User: The target is a STAS domain-containing protein from Candidatus Liptonbacteria, possibly just one domain of it: MEQTTTSELVIQKDEIDGVEVFSAFGDLIISTAKGLLGKAEESILEEKSKIVFNLTLIDFMDKFGIGIVVKTCQEIKKENGKFAIILNPVLSELFKKCRLDDYVKIFVCGEGDDLAEKEKEAVNWVRS

The starting binder is a nanobody: EVQLVESGGGLVQAGGSLRLSCVASGIDISKSRMAWYRQPPGNERDWVATIRNGNSLYADSVKGRFTVSRDNAKNTLYLQMNSLEPEDTATYYCWDNRNKIWGQGTLVTVSS

Predicted starting complex, target first:
């Protein structure tokens, strides 16, 4: 039989204008979500507390995944940093239903939007 | 029948280019997160690139050299591979994450 794909979260780090940008794909759930928080915590330990998560390629996010994003926001705020996330429209509606859109800064990258422009917007926001 | 069929593989010299195609039938890939993976001889299958709605991400080893794209009208996923290196030698597979379906693979051999 052909090799089956396992659920996992792939995280890549980039730096844009002094801002740590983490891009991820896969499922953000109980078994994977702490890895994403851990990457943000590593940046904070290196005194880099201006952070963007690009979650536009996330396939599924459960309550634990949402909680980890909130916790990341809390940890960054404690360090006087700034945190923003970039979501696809489906995930954006999920955050709105949880009433988190006032707590976490959200940029939405929908089907006609340019991701590079949205990344620049998010980076500029966290830098300000 | 539901399937993904890759094509475009072959033998190419280092520094050369190839374009792989993955044609889907029996499913609509327009809303799927699609990906390319590769399996070098004797090794595990490694992720290469992924795309959804024009948002794409690349493995570090291929950034700047490979481009993933999609033509929804043709229900086809592409991988443009430039500046090929011998370490790019592998069987390349198309993956539809929504439908959990692999293609059969197409072999790329890069000679030095």

Where do they meet?

Expert: Every structure and outcome here is a computational prediction, and none comes from an assay. Numbering is sequential along each chain, without an antibody scheme.

The nanobody covers target F25 and L57, a hydrophobic patch formed by a strand and a loop, with the acidic target D59 beside it. Binder R33, W47, T50, R52, N55 and L57 rest on this patch, while binder R33, R52 and N97 engage D59. Framework residues also reach target T5, Q12 and D14. Each mutant is built on and compared with the best design so far, the incumbent.

User: What does W95T in CDR3 do?

Expert: It is predicted to weaken binding greatly. Binder W95 lies against target T5, and with threonine there the nanobody has no reliable placement. A small polar side chain probably cannot supply the broad surface of the indole ring.

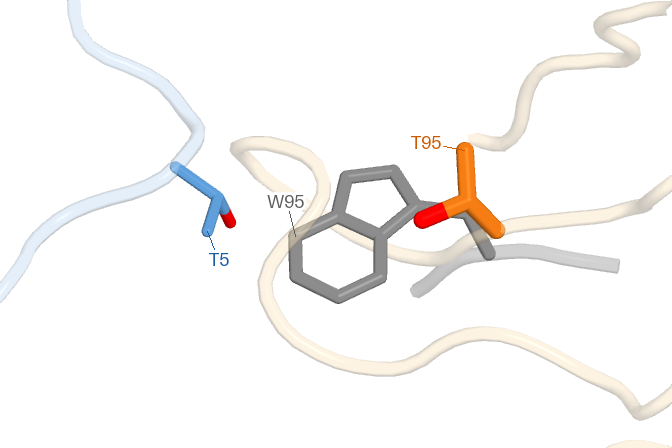
W95T near target T5, with the old side chain in gray, the new one in orange and the target in blue. Dashes in these pictures mark polar contacts in a single prediction; the text goes by what most predictions agree on, which may be fewer bonds.

User: And L57I in CDR2?

Expert: This mutant underperforms badly in silico. Binder L57 sits against target S23 and F25, whereas isoleucine yields no dependable complex. The two are equal in size, so branching next to the backbone may be what fits poorly.

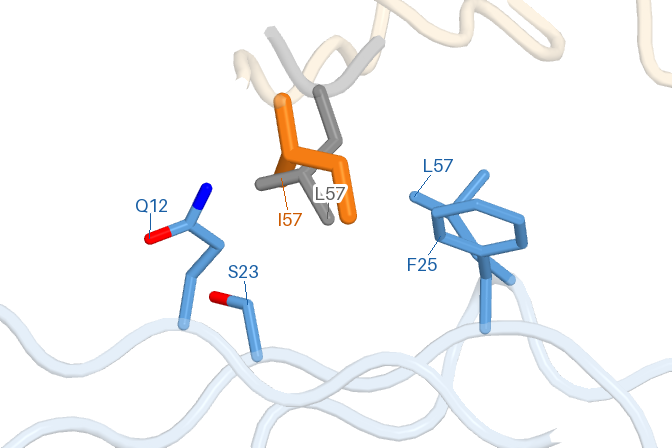
Binder L57I with target Q12, S23, F25 and L57.

User: How does R52D in CDR2 fare?

Expert: The predicted effect is strongly negative. Binder R52 forms a salt bridge with target D59, hydrogen bonds to the backbone of target T56 and I58, and leans on target L57. The mutant has no settled binding mode. Aspartate cannot donate those bonds and may also repel D59.

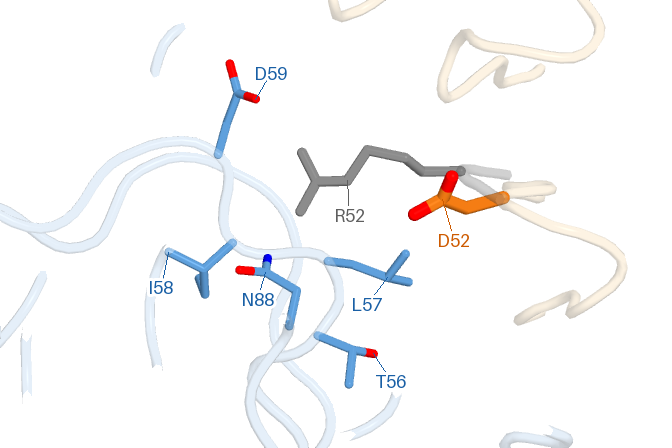
R52D beside target T56, L57, I58, D59 and N88.

User: What about G54T, in the same loop?

Expert: The predicted effect is neutral, and the replacement is not kept. Binder G54 has no persistent target contact, and threonine only grazes target D113, apparently too lightly to matter.

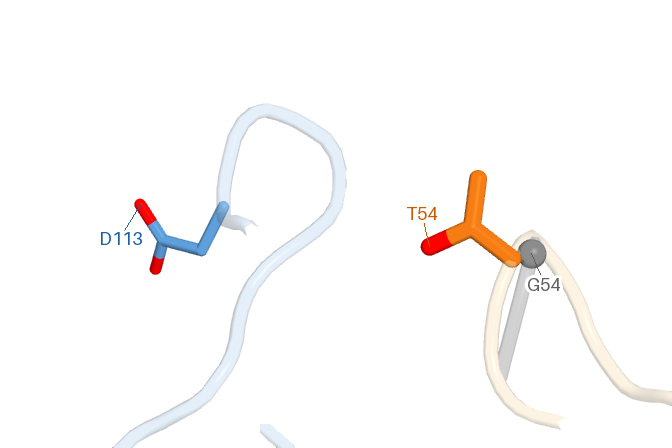
G54T with target D113.

User: What happens with binder L57M?

Expert: It gives a large predicted gain and becomes the incumbent. Methionine retains leucine's contacts with target S23 and F25 and extends to target Q12, A24 and L57. Its longer, unbranched chain plausibly follows this surface more closely than leucine or isoleucine can.

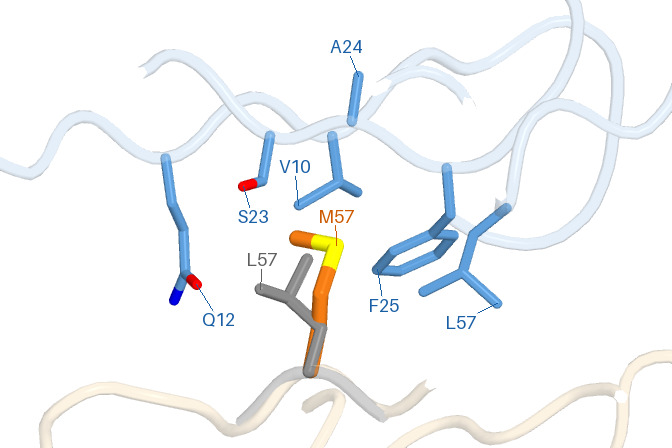
Binder L57M among target V10, Q12, S23, A24, F25 and L57.

User: With M57 in place, what does N55Y in CDR2 do?

Expert: It is predicted to destabilize the complex. Binder N55 touches target L57 and L115. Tyrosine keeps L115, gives up L57, and adds packing with target C109 and a hydrogen bond to the target G110 backbone. Elsewhere, binder W102 reaches target Q3, but binder R33 loses target L57. The new peripheral contacts may not repay the looser cover of the central patch.

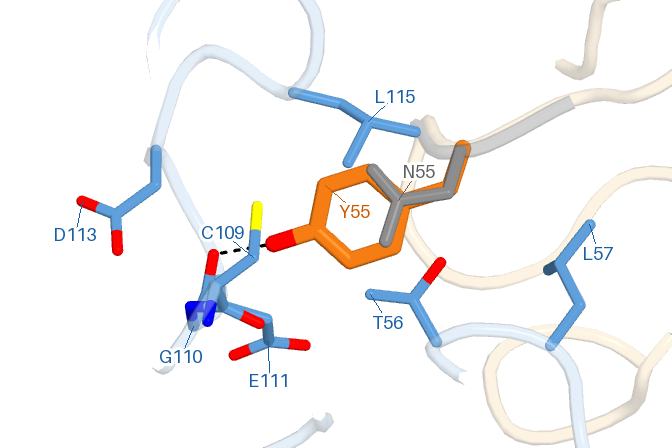
N55Y with target L57, C109, G110 and L115.

User: Suppose R52Y and N55Y are combined with N97R in CDR3?

Expert: Together they bring a large predicted loss. In the incumbent, binder R52 holds the target loop from T56 to D59, binder N55 touches target L57 and L115, and binder N97 hydrogen bonds to target D59. No trustworthy arrangement emerges for the mutant, which by itself cannot show which replacement is responsible.

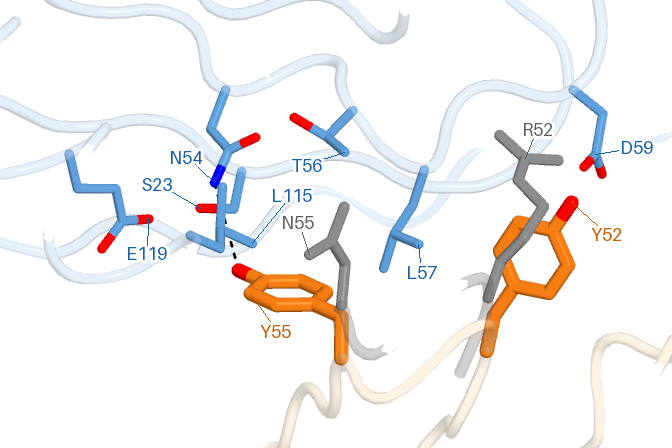
N55Y and R52Y near target T56, L57, D59 and L115.

User: What does N97R do alone?

Expert: It is predicted to weaken binding sharply. It removes the asparagine that bonds to target D59, and the docking becomes uncertain. Although arginine complements an acid in charge, its length may be hard to accommodate in these surroundings.

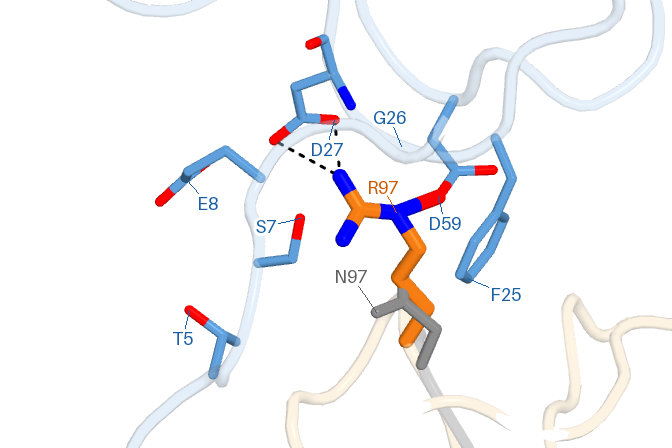
N97R with target F25, G26, D27 and D59.

User: And R52Y alone?

Expert: That also underperforms by a wide margin in silico, with no clear placement. Tyrosine cannot form the salt bridge to target D59, and its ring probably cannot reproduce arginine's bonds to the target backbone. On its own, either R52Y or N97R is therefore enough for a large predicted loss.

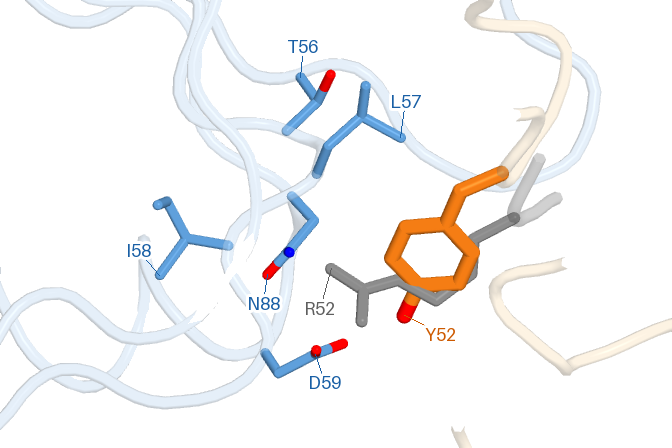
R52Y beside target T56, L57, I58 and D59.

User: What is the effect of R33L in CDR1?

Expert: It is predicted to destabilize the complex severely. Like arginine, leucine contacts target F25, L57 and D59, but the salt bridge to D59 disappears. Binder M57 also loses target Q12, and binder D60 bonds to Q12 while approaching the like-charged target D14. A new salt bridge from binder K100 to target D27 evidently does not compensate. Covering D59 with a purely nonpolar side chain may be part of the cost.

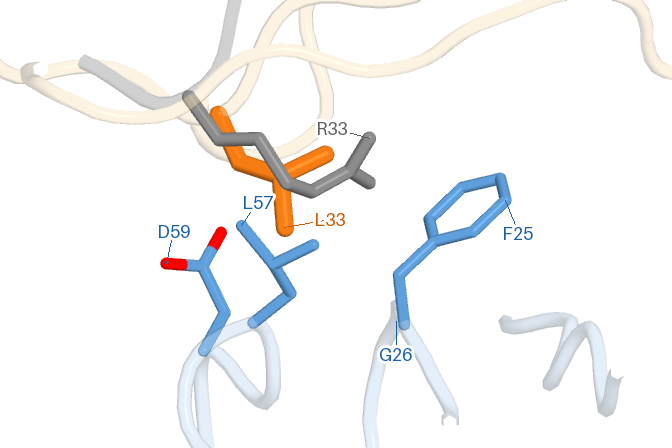
R33L with target F25, G26, L57 and D59.

User: How about M57K in CDR2?

Expert: The predicted loss is large. Binder M57 spans target Q12, S23, A24, F25 and L57. The mutant docks differently, with lysine lying against target L45 and E46 and forming a salt bridge to E46. Lysine is long and unbranched too, but its charged tip probably suits the hydrophobic patch poorly.

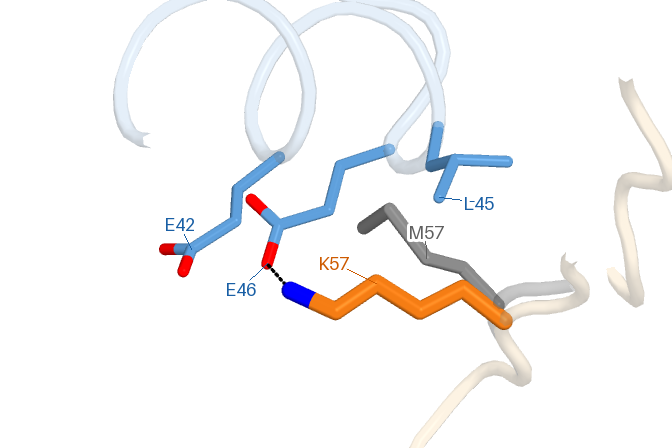
M57K with target E42, L45 and E46, the old binder laid onto the new pose.

User: What comes of G54T, N55Y and N97R together?

Expert: The predicted effect is strongly negative. In the incumbent, binder G54 has no lasting contact, N55 touches target L57 and L115, and N97 bonds to target D59. The mutant finds no convincing position on the target. Adding G54T, neutral alone, does not rescue two replacements that each bring a predicted loss.

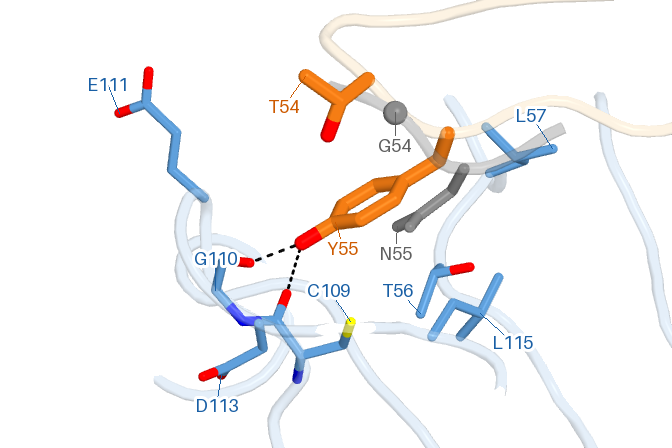
N55Y and G54T near target L57, C109, G110, D113 and L115.

User: And K31G in CDR1, with N55Y and N97R?

Expert: This mutant underperforms the incumbent in silico, though less severely. Neither lysine nor glycine at binder position 31 keeps hold of the target. Binder Y55 retains asparagine's contacts with target L57 and L115, adds T56 and C109, and bonds to the backbone of target C109 and G110. Binder R97 replaces the hydrogen bond to target D59 with salt bridges to D27 and D59. As with N55Y alone, binder W102 gains target Q3 and binder R33 loses target L57.

Arginine can thus fit at position 97 in some settings. K31G may help by loosening CDR1 or removing a positive charge, but its contacts offer no explanation.

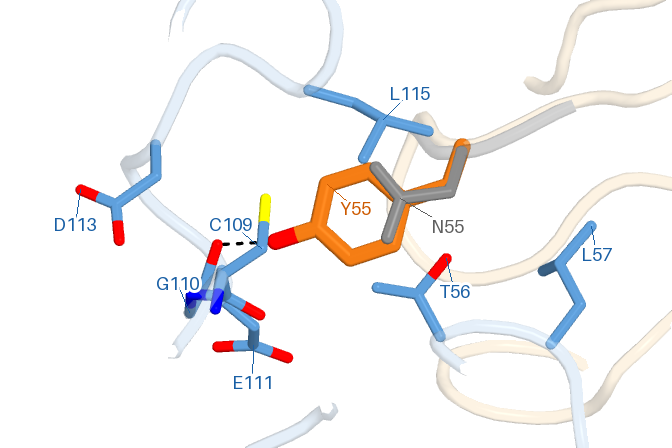
N55Y with target T56, L57, C109, G110 and L115.

User: What does R52S do?

Expert: It is predicted to weaken binding greatly. Arginine's grip on the target loop from T56 to D59 is gone, and the nanobody's position becomes doubtful. Serine is probably too short to replace those bonds. Acidic, aromatic and small polar side chains all fare poorly as lone replacements here, which suggests that this binding mode relies on arginine's interactions.

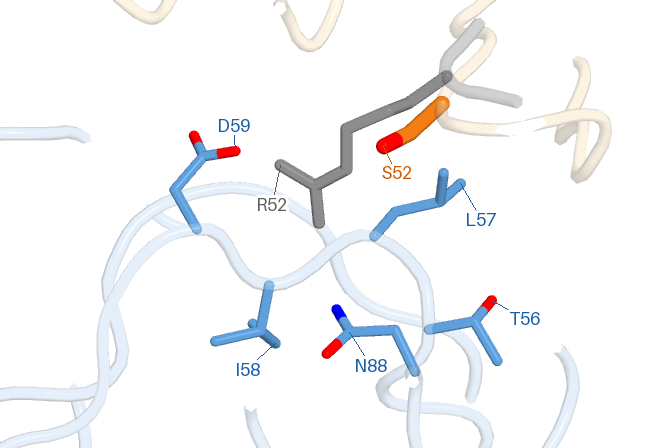
R52S beside target T56, L57, I58 and D59.

User: How does R33K fare?

Expert: It brings a large predicted loss. Binder R33 both covers the hydrophobic patch and pairs with target D59, while the lysine mutant cannot be placed with confidence. Positive charge alone seems insufficient, so arginine's flat end and bonding geometry may matter.

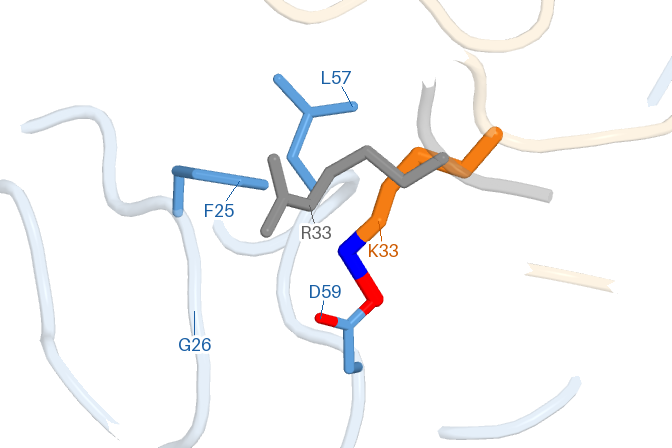
R33K with target F25, G26, L57 and D59.

User: What about R33Y together with I51Y and R52G in CDR2?

Expert: The combination is predicted to strengthen binding and becomes the incumbent. Binder Y33 keeps arginine's packing with target L57 and D59, gives up F25 and the salt bridge, and hydrogen bonds to target N88. Binder Y51, like isoleucine, only brushes target L57. So does binder G52, which lacks arginine's salt bridge and backbone bonds.

The nanobody shifts on the target. Binder A35 now meets target F25, binder T50 meets target L57, and binder N53 bonds to the target C109 backbone, while binder N55 loses target L57 and binder M57 loses target Q12. Glycine may leave room for the ring at position 33 and let the patch be covered in a new way. None of these replacements appears alone, so the gain belongs to the set.

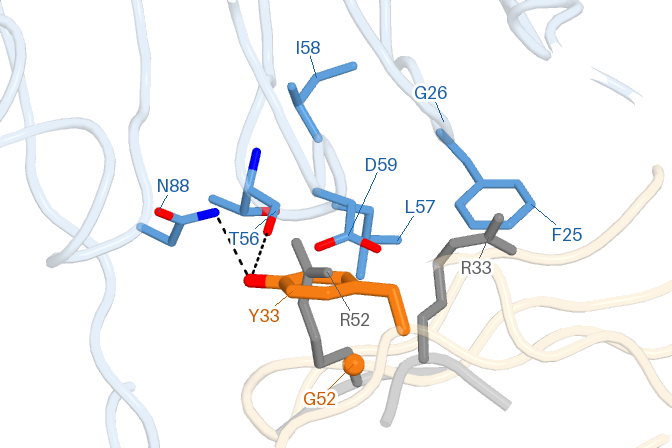
R33Y and R52G with target F25, L57, D59 and N88.

User: Which design is best overall?

Expert: The one carrying R33Y, I51Y, R52G and L57M, which far outperforms the starting nanobody in silico and has a confidently predicted interface: EVQLVESGGGLVQAGGSLRLSCVASGIDISKSYMAWYRQPPGNERDWVATYGNGNSMYADSVKGRFTVSRDNAKNTLYLQMNSLEPEDTATYYCWDNRNKIWGQGTLVTVSS

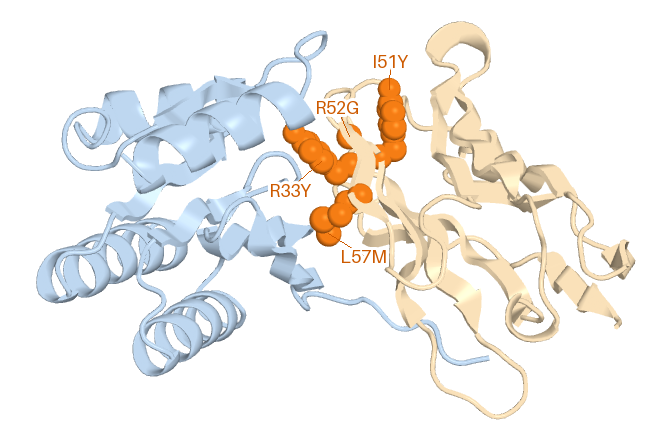
The whole final complex, with the target in pale blue, the binder in pale orange and the side chains that differ from the start as orange spheres.

User: What does this target want from a binder?

Expert: The predictions favor close cover of target F25 and L57, with polar partners for the acids around them. At binder position 57 they favor a long, unbranched, nonpolar side chain: in the final design methionine spans target V10, S23, A24, F25 and L57. Binder A35, W47, T50 and the large ring of W95 share in covering F25.

At the rim, binder N97 hydrogen bonds to target D27 and D59, and binder R98, K100 and K63 form salt bridges with target D59, D27 and D14 respectively, though no mutant tests those three. Binder positions 33 and 52 seem to act together. Either both are arginines paired with target D59 or, better in silico, tyrosine and glycine take their places alongside Y51.

The predictions disfavor isoleucine or lysine at binder position 57, threonine at 95, tyrosine at 55 and arginine at 97. They also disfavor every lone replacement tried for binder R33 or R52, so those positions are best considered jointly.